# Antibody variants against the sulfur reduction protein DsrE

The target is sulfur reduction protein DsrE from Lactobacillales: MHKVVFHIDEPEKWPHTLSNITNLLDYGKVNQETYEIVVLVNGDAITGYLDETLRNSIEQFNEEGIGFHACNNSMNSHHVKATDLPENVEIVSAGVADLVSLQEQGFAYVKA

The starting antibody Fv, with heavy (HC) and light (LC) chains each numbered sequentially: VH: QVQLQESGPGLVKPSQTLSLTCSFSGFSASLARGRAGWIRQPSGKGLEWLAYIYALTETHYNPSLKSRLTISKDTSKNQVSLKITSVTAADTAVYFCARVRRNILDYWGQGTLVTVSS VL: DIQMTQSTSSLSASVGDRVTITCRASQRIDELLAWYQQKPGKAVKLLIYYADVLESGVPSRFSGSGSGTDYTLTISSLQQEDFATYFCQQAYDFPITFGQGTKLEIK

Predicted starting complex, target first:
């Protein structure tokens, strides 16, 4: 099994990152390889959690076992409250610290 | 209706490994996507967080016990397990499993008492 | 580590009373706080999350408030079934920590 964390910190990177996740899952299906996938979102990209189209995509990916994390510091900077997030999104105190922790657990870092 | 049931040995001798299992039922979403945790409570005392497991291998441990703790998930059986190595009398407690959402414990099991005694 | 302090370990009140239970964090936790009810022989029950959001199925007499480091749980009209121990929990950062509990006894 492979482990990967995708990092989104710019709003315009959401579509490309989600496309890369789809491609990776398809690659894993064809090659009989399993990927444990987490997406960490910080910076201005945090506002993507408020976008209706992205929220639908996030729910679909969550049904496939993909974890989405939101940086609390970025939420504060953009006035995003915990109740504004999709229910299946986890909140982490600091996005950079979450990325460090995941990589120390063996998650590969990928940025589009 | 989410239901969680702890299963444990009841009595463990000092220096042995304590093994606990939590079975999830009534869960509309599979445990593969679900998050789980373990909490303990010594008699007459407060609650102590032990570990969370988020994805299959994404884990978070109480640093005061980290070298002794292992949390794992068996999604085919809808089970989460906790092991505590090298137990002492200080590990005597009621052990709870719970479903985790945003580090909050929205469903808890009833707990299982584990006593560490010679 | 974030220390959670419930300064009152035991509190007595009568049915119908307004009861307030307090919880203080050793640092800012951005309202990422939950309240739990524990009764002997029963599973622990989530009452309030995000400091002030009522969990589904919890009676409306329960409410939460607070910000920064200071948080409260209020029972607006105490009922006999509210005899229990109440814990706060910060959900802000690891390690996850709880207050030591406040036991509510009905006179």
């Amino acid at each position: 099994m492979h482990k990967v964390v995708f990092h989104i910190d710019e709003p315009e990177k959401w579509p490309h990152t989600l496309s890369n996740i789809t491609n990776l899952l398809d690659y894993g299906k064809v090659n009989q390889e399993t990927y444990e996938i987490v997406v960490l979102v910080n910076g201005d990209a945090i506002t993507g959690y408020l976008d209706e189209t992205l929220r639908n995509s996030i729910e679909q990916f969550n049904e496939e076992g993909i974890g989405f994390h939101a940086c609390n510091n970025s939420m504060n900077s953009h006035h995003v409250k915990a109740t504004d997030l999709p229910e299946n999104v986890e909140i982490v105190s600091a996005g950079v610290a979450d990325l460090v922790s995941l990589q120390e657990q063996g998650f590969a870092y990928v940025k589009a | 209706q989410v239901q969680l049931q702890e299963s444990g040995p009841g009595l463990v001798k000092p220096s042995q490994t304590l093994s606990l299992t939590c079975s999830f039922s009534g869960f509309s979403a599979s445990l593969a996507r679900g998050r789980a945790g373990w909490i303990r409570q010594p008699s007459g005392k407060g609650l102590e967080w032990l570990a969370y497991i988020y994805a299959l291998t994404e884990t978070h441990y109480n640093p005061s016990l980290k070298s002794r703790l292992t949390i794992s998930k068996d999604t085919s059986k809808n089970q989460v397990s906790l092991k505590i190595t090298s137990v002492t009398a200080a590990d005597t407690a009621v052990y709870f499993c719970a479903r985790v959402r945003r580090n909050i414990l929205d469903y808890w099991g009833q707990g299982t008492l584990v006593t560490v005694s010679s | 580590d974030i220390q959670m302090t419930q300064s009152t370990s035991s509190l007595s009140a009568s049915v119908g009373d307004r009861v307030t239970i307090t919880c203080r964090a050793s640092q800012r936790i951005d309202e990422l706080l939950a309240w739990y009810q524990q009764k002997p022989g029963k599973a622990v029950k989530l009452l309030i999350y995000y400091a002030d959001v009522l969990e589904s199925g919890v009676p409306s007499r329960f409410s939460g408030s607070g910000s920064g480091t200071d948080y409260t749980l209020t029972i607006s009209s105490l009922q006999q079934e509210d005899f229990a121990t109440y814990f706060c929990q910060q959900a802000y950062d690891f390690p996850i920590t709880f207050g030591q509990g406040t036991k509510l006894e009905i006179k």

All structures and binding outcomes here come from computation, and none has been measured.

## 1. HC 102 and LC 92

We begin with tyrosine in place of HC Arg102 and lysine in place of LC Tyr92. Predicted affinity decreases, so the start remains our working design. From CDR-H3, arginine hydrogen-bonds to the backbone of target Ala82, Leu85, Pro86 and Val89, whereas tyrosine only grazes that region. This is probably the main cost, although the lysine also gives up packing against target Ser93.

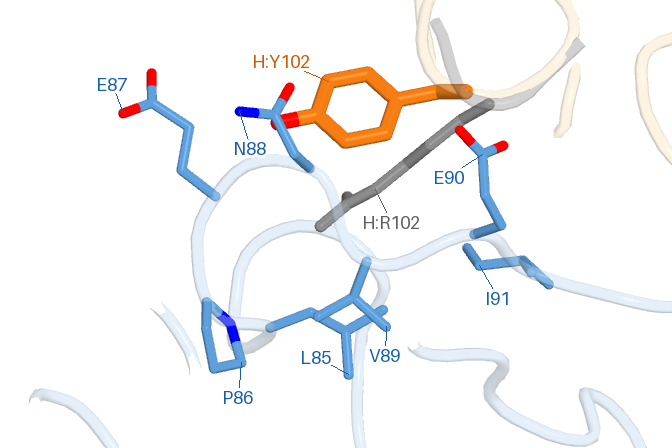
Tyrosine (orange, new) in place of HC Arg102 (gray, old), beside target Leu85 through Ile91 (blue). Throughout, dashed lines are the polar contacts of just the one model drawn; some don't hold up in repeat predictions, and the text doesn't count them.

## 2. HC 56 and LC 93

With arginine in place of HC Leu56 and glutamine in place of LC Asp93, predicted affinity holds steady, and we keep neither. Arginine still lies against target Met1, though the backbone hydrogen bond to target Glu36 goes. Glutamine loses the hydrogen bond to target Ser93. Neither bond appears essential here.

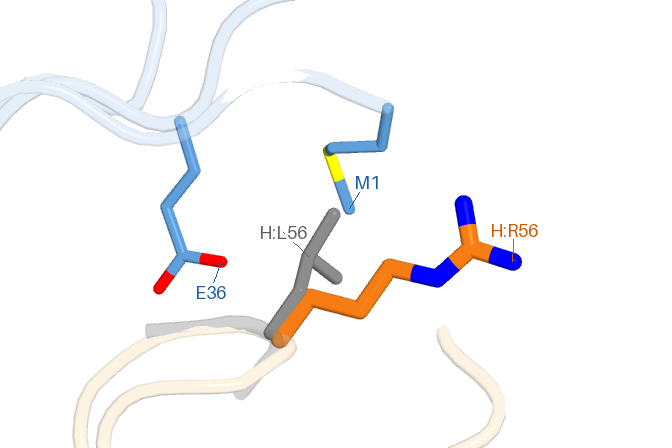
Arginine in place of HC Leu56, with target Met1 and Glu36.

## 3. HC 55 and LC 32

Next come valine in place of HC Ala55 and isoleucine in place of LC Leu32. Predicted affinity is about the same, so the working design stands. Packing at HC 55 shifts from target Glu36 to Gly65, while isoleucine loosens contact with target Ile91. Neighbouring contacts both appear and disappear, suggesting an even trade.

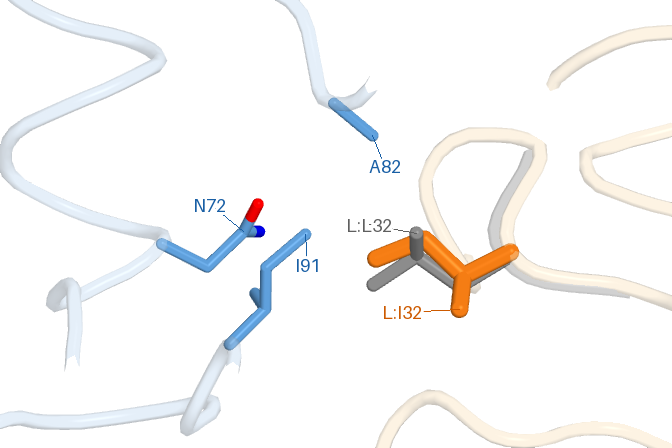
Isoleucine in place of LC Leu32, near target Asn72, Ala82 and Ile91.

## 4. HC 58 and LC 30

Asparagine in place of HC Glu58, with histidine in place of LC Asp30, leaves predicted affinity level. Neither is retained. Asparagine removes a negative charge near target Asp98 and hydrogen-bonds to target Gln105, but stops packing against target Leu102. Histidine loses the bonds to target Asn72 and Asn76. Gains and losses may cancel.

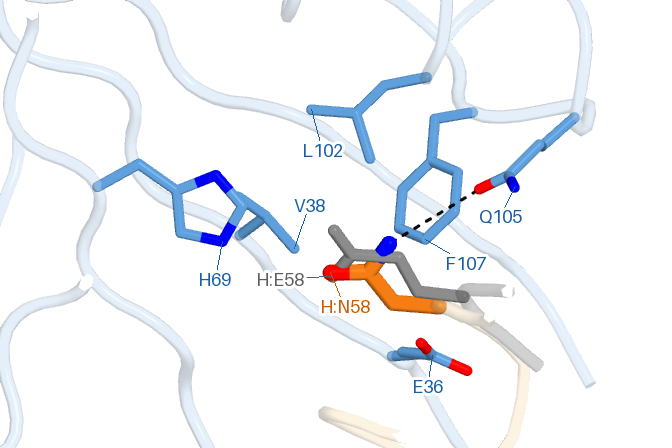
Asparagine in place of HC Glu58, near target Glu36, Leu102, Gln105 and Phe107.

## 5. HC 55

Now consider leucine in place of HC Ala55. Predicted affinity increases, and this variant becomes the working design. In CDR-H2, alanine rests against target Glu36, and leucine keeps that contact while reaching target Gly67. Glycine leaves backbone exposed, and leucine plausibly covers surface that alanine and valine are too short to reach.

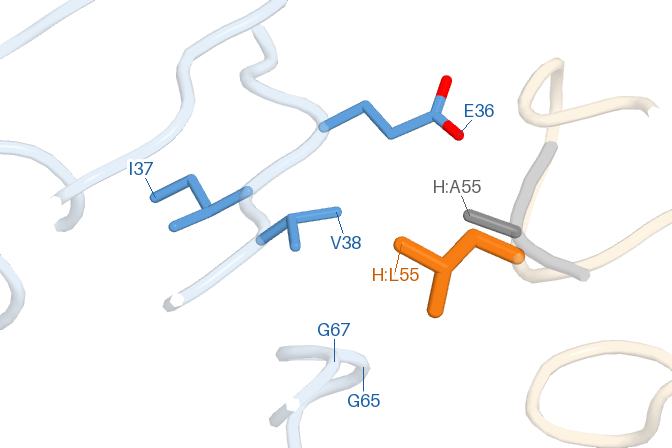
Leucine in place of HC Ala55, with target Glu36, Val38, Gly65 and Gly67.

## 6. HC 54 and HC 58

With phenylalanine in place of HC Tyr54 and tyrosine in place of HC Glu58, predicted affinity increases. We carry both forward.

Glutamate holds a like charge near target Asp98. The new tyrosine instead hydrogen-bonds to target Asp98 and Ser101, and its ring settles among target His69, Leu102, Gln105 and Phe107. Phenylalanine, meanwhile, gives up packing against target Glu90. The contacts point to HC Tyr58 as the likelier contributor, but this variant cannot separate the mutations.

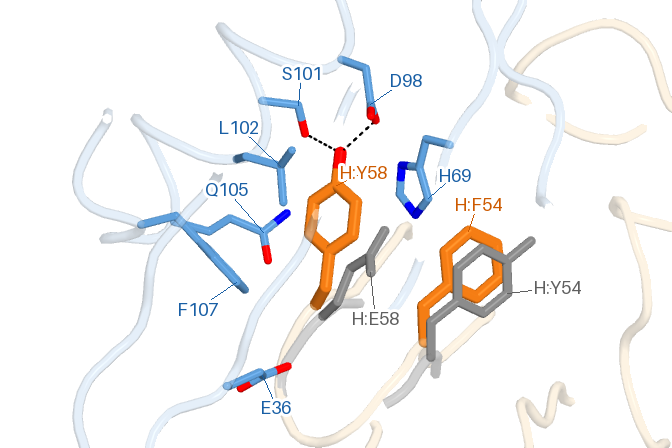
Tyrosine in place of HC Glu58 and phenylalanine in place of HC Tyr54, with target Glu36, His69, Asp98, Ser101 and Phe107.

## 7. LC 32 and LC 50

Here we have glutamine in place of LC Leu32 and valine in place of LC Tyr50. Predicted affinity hardly moves, and both are set aside. Glutamine exchanges packing against target Ile91 for a hydrogen bond to target Asn72. That may offset the smaller valine's withdrawal from target Ala82 and Thr83.

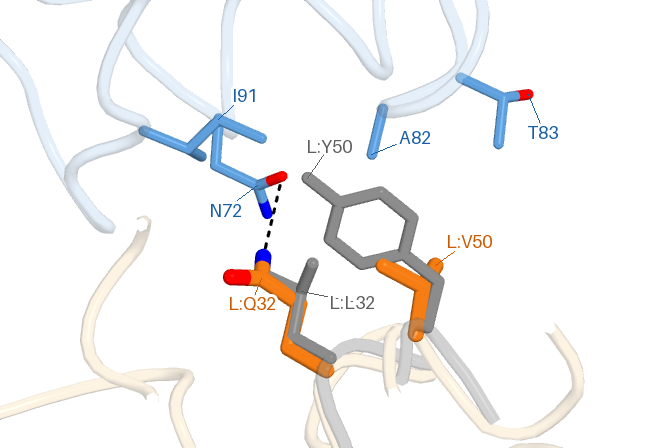
Glutamine in place of LC Leu32 and valine in place of LC Tyr50, with target Asn72, Ala82, Thr83 and Ile91.

## 8. HC 58 and LC 92

Take tryptophan in place of HC Tyr58 and phenylalanine in place of LC Tyr92. Predicted affinity decreases, so both tyrosines stay. Tryptophan packs against the same residues but, lacking the hydroxyl, loses the hydrogen bonds to target Asp98 and Ser101. Nearby CDR-H2 contacts slip too. Since phenylalanine still meets target Ser93, the heavy-chain mutation is the likelier cause.

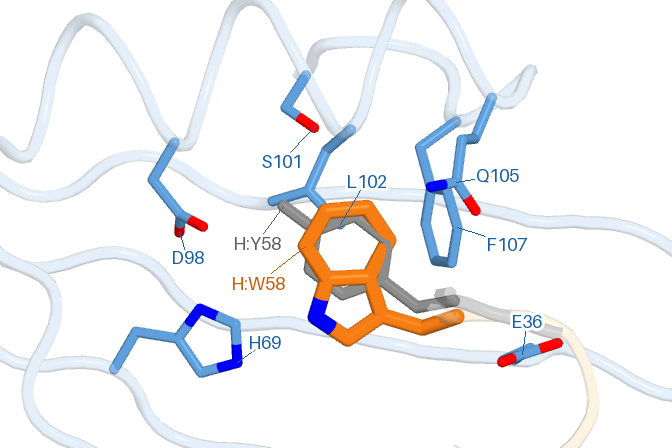
Tryptophan in place of HC Tyr58, among target His69, Asp98, Ser101, Leu102 and Phe107.

## 9. HC 35 and LC 92

This variant has asparagine in place of HC Arg35 and leucine in place of LC Tyr92. Predicted affinity increases, and both join the working design. In CDR-H1, a salt bridge to target Glu90 becomes a hydrogen bond. In CDR-L3, leucine contacts target Asn72 as well as Ser93. A compact neutral group may be easier to bury than arginine, or leucine may fit better, and we cannot tell which matters.

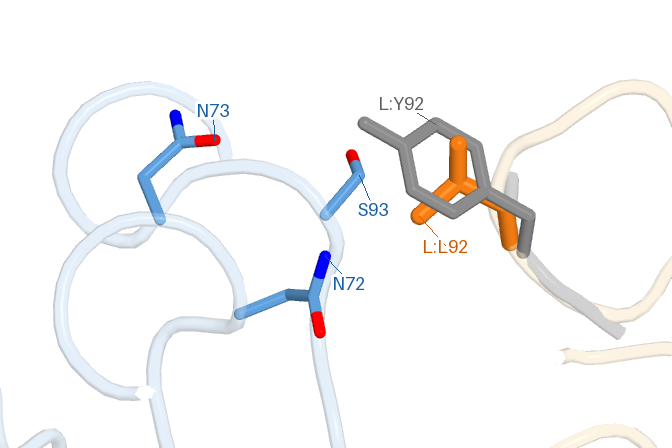
Leucine in place of LC Tyr92, beside target Asn72, Asn73 and Ser93.

## 10. LC 32

Alanine in place of LC Leu32 makes little difference to predicted affinity, so leucine stays. By now leucine only brushes target Asn72 and Ile91, and alanine makes no lasting contact. There seems to be little to lose here.

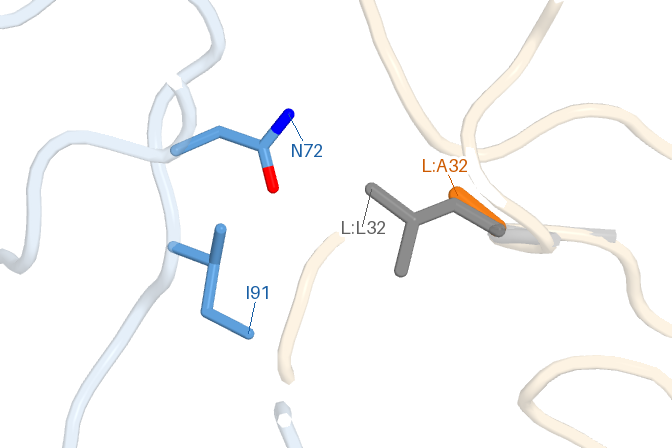
Alanine in place of LC Leu32, with target Asn72 and Ile91.

## 11. HC 58 and HC 102

With glutamate in place of HC Tyr58 and histidine in place of HC Arg102, predicted affinity decreases. We keep neither. Glutamate returns negative charge to the vicinity of target Asp98 and sheds much of the ring's packing. Histidine still bonds to the backbone of target Glu87 and Val89, but no longer to target Ala82 or Pro86. Both mutations plausibly contribute.

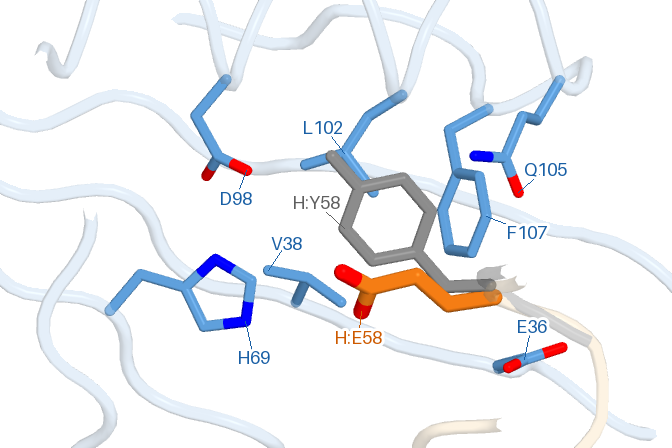
Glutamate in place of HC Tyr58, near target His69, Asp98, Leu102 and Phe107.

## 12. HC 33

What about leucine in place of HC Arg33? Predicted affinity is essentially unchanged, and the working design keeps arginine. Its salt bridge to target Glu63 vanishes in the variant, with no stable contact to replace it. Perhaps the charge pair barely repays the cost of shedding water.

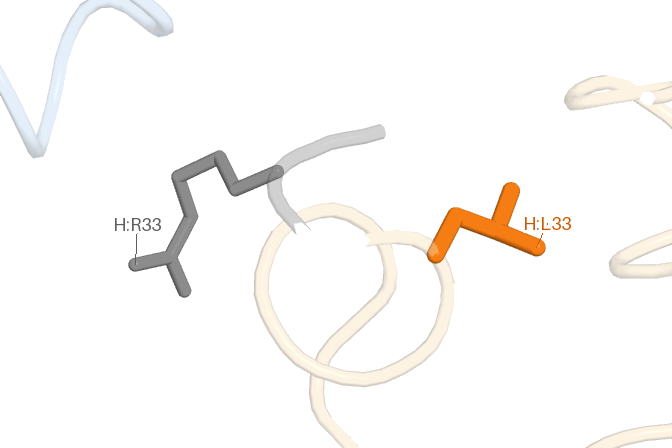
Leucine in place of HC Arg33, with the old binder laid onto the new pose and no target residue close enough to draw.

## 13. HC 29 and HC 33

Valine in place of HC Ala29 and asparagine in place of HC Arg33 give similar predicted affinity, and neither goes forward. HC 29 has no persistent target contact with either side chain. Asparagine trades the salt bridge for a hydrogen bond to target Asn88, while HC Ala32 comes against target Asn62 and Gly65. CDR-H1 apparently has comparable ways to sit.

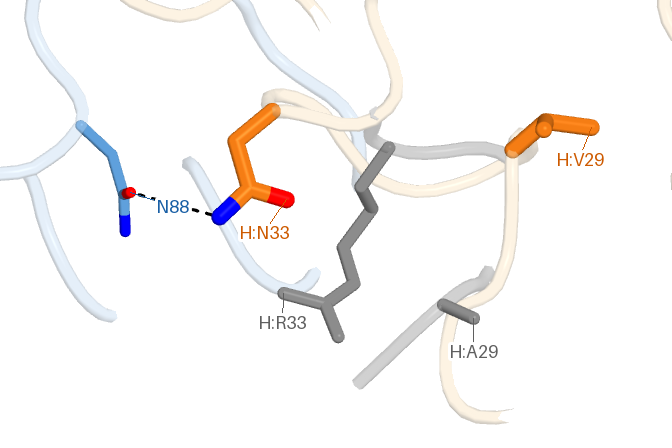
Asparagine in place of HC Arg33 and valine in place of HC Ala29, with target Asn88 and the old binder overlaid on the new pose.

## 14. HC 35 and LC 93

Now we have arginine in place of HC Asn35 and valine in place of LC Asp93. Predicted affinity decreases, and both are dropped. Arginine regains its salt bridge to target Glu90, while valine touches target Ser93 without aspartate's hydrogen bond. Variant 2 tolerates losing that bond, and variant 9 improves as this arginine leaves, so suspicion falls on arginine, though it is never tested alone.

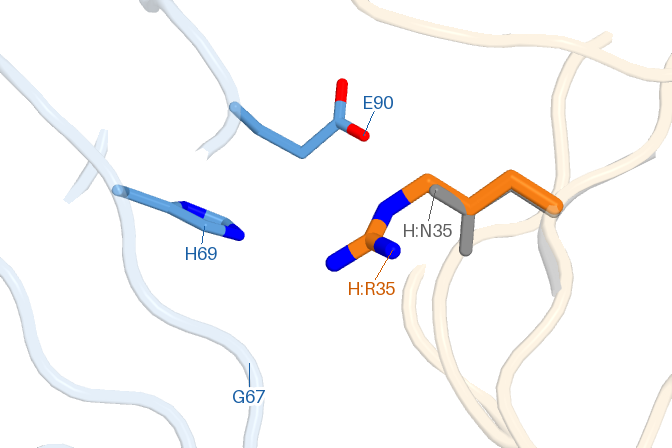
Arginine in place of HC Asn35, with target Gly67, His69 and Glu90.

## 15. LC 30

With glycine in place of LC Asp30, predicted affinity stays roughly level, and we retain aspartate. The hydrogen bonds from this CDR-L1 position to target Asn72 and Asn76 disappear. The contacts do not explain why that costs so little.

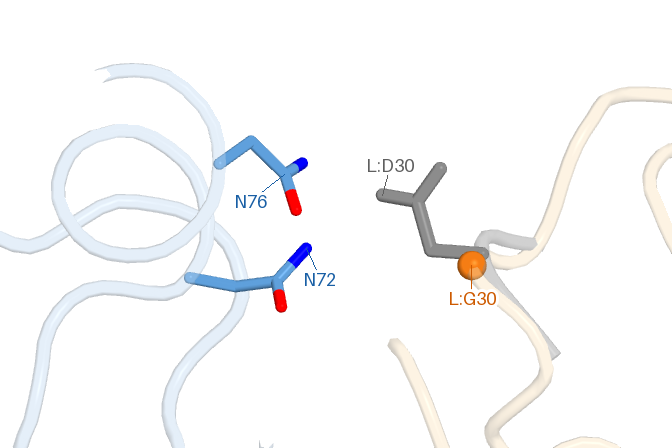
Glycine in place of LC Asp30, near target Asn72 and Asn76.

## The final design

The best design overall is variant 9: VH: QVQLQESGPGLVKPSQTLSLTCSFSGFSASLARGNAGWIRQPSGKGLEWLAYIFLLTYTHYNPSLKSRLTISKDTSKNQVSLKITSVTAADTAVYFCARVRRNILDYWGQGTLVTVSS VL: DIQMTQSTSSLSASVGDRVTITCRASQRIDELLAWYQQKPGKAVKLLIYYADVLESGVPSRFSGSGSGTDYTLTISSLQQEDFATYFCQQALDFPITFGQGTKLEIK

It carries HC Asn35, Phe54, Leu55 and Tyr58, together with LC Leu92, and its predicted affinity is far higher than that of the start.

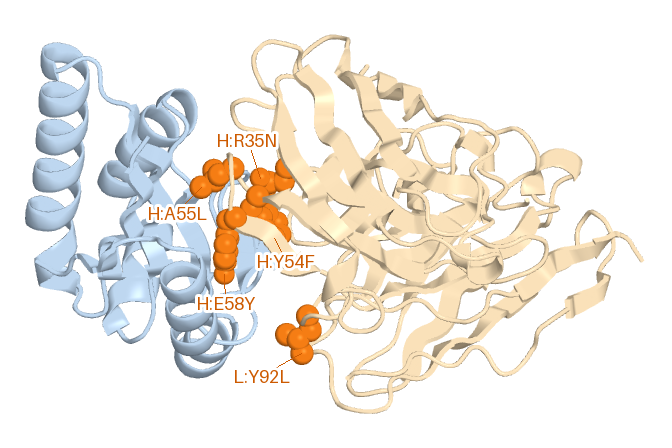
The final complex, with the target pale blue, the binder pale orange and side chains that differ from the start as orange spheres.

## What this target wants

The predictions favor an interface carried by CDR-H2 and CDR-H3. At HC 58 they favor tyrosine, with a ring to lie against target Leu102 and Phe107 and a hydroxyl for target Asp98 and Ser101. At HC 102 they favor arginine, whose long side chain donates hydrogen bonds to the target backbone between Ala82 and Val89. At HC 55 they favor leucine's nonpolar reach, the only gain traced to a single mutation. Compact, polar HC Asn35 and aliphatic LC Leu92 are favored as a pair.

HC 33, LC 30 and LC 32 appear forgiving, even when a salt bridge or hydrogen bond is lost. With the caution that the evidence comes from paired mutations, the predictions argue against glutamate or tryptophan at HC 58, an aromatic replacement for HC Arg102, and arginine at HC 35.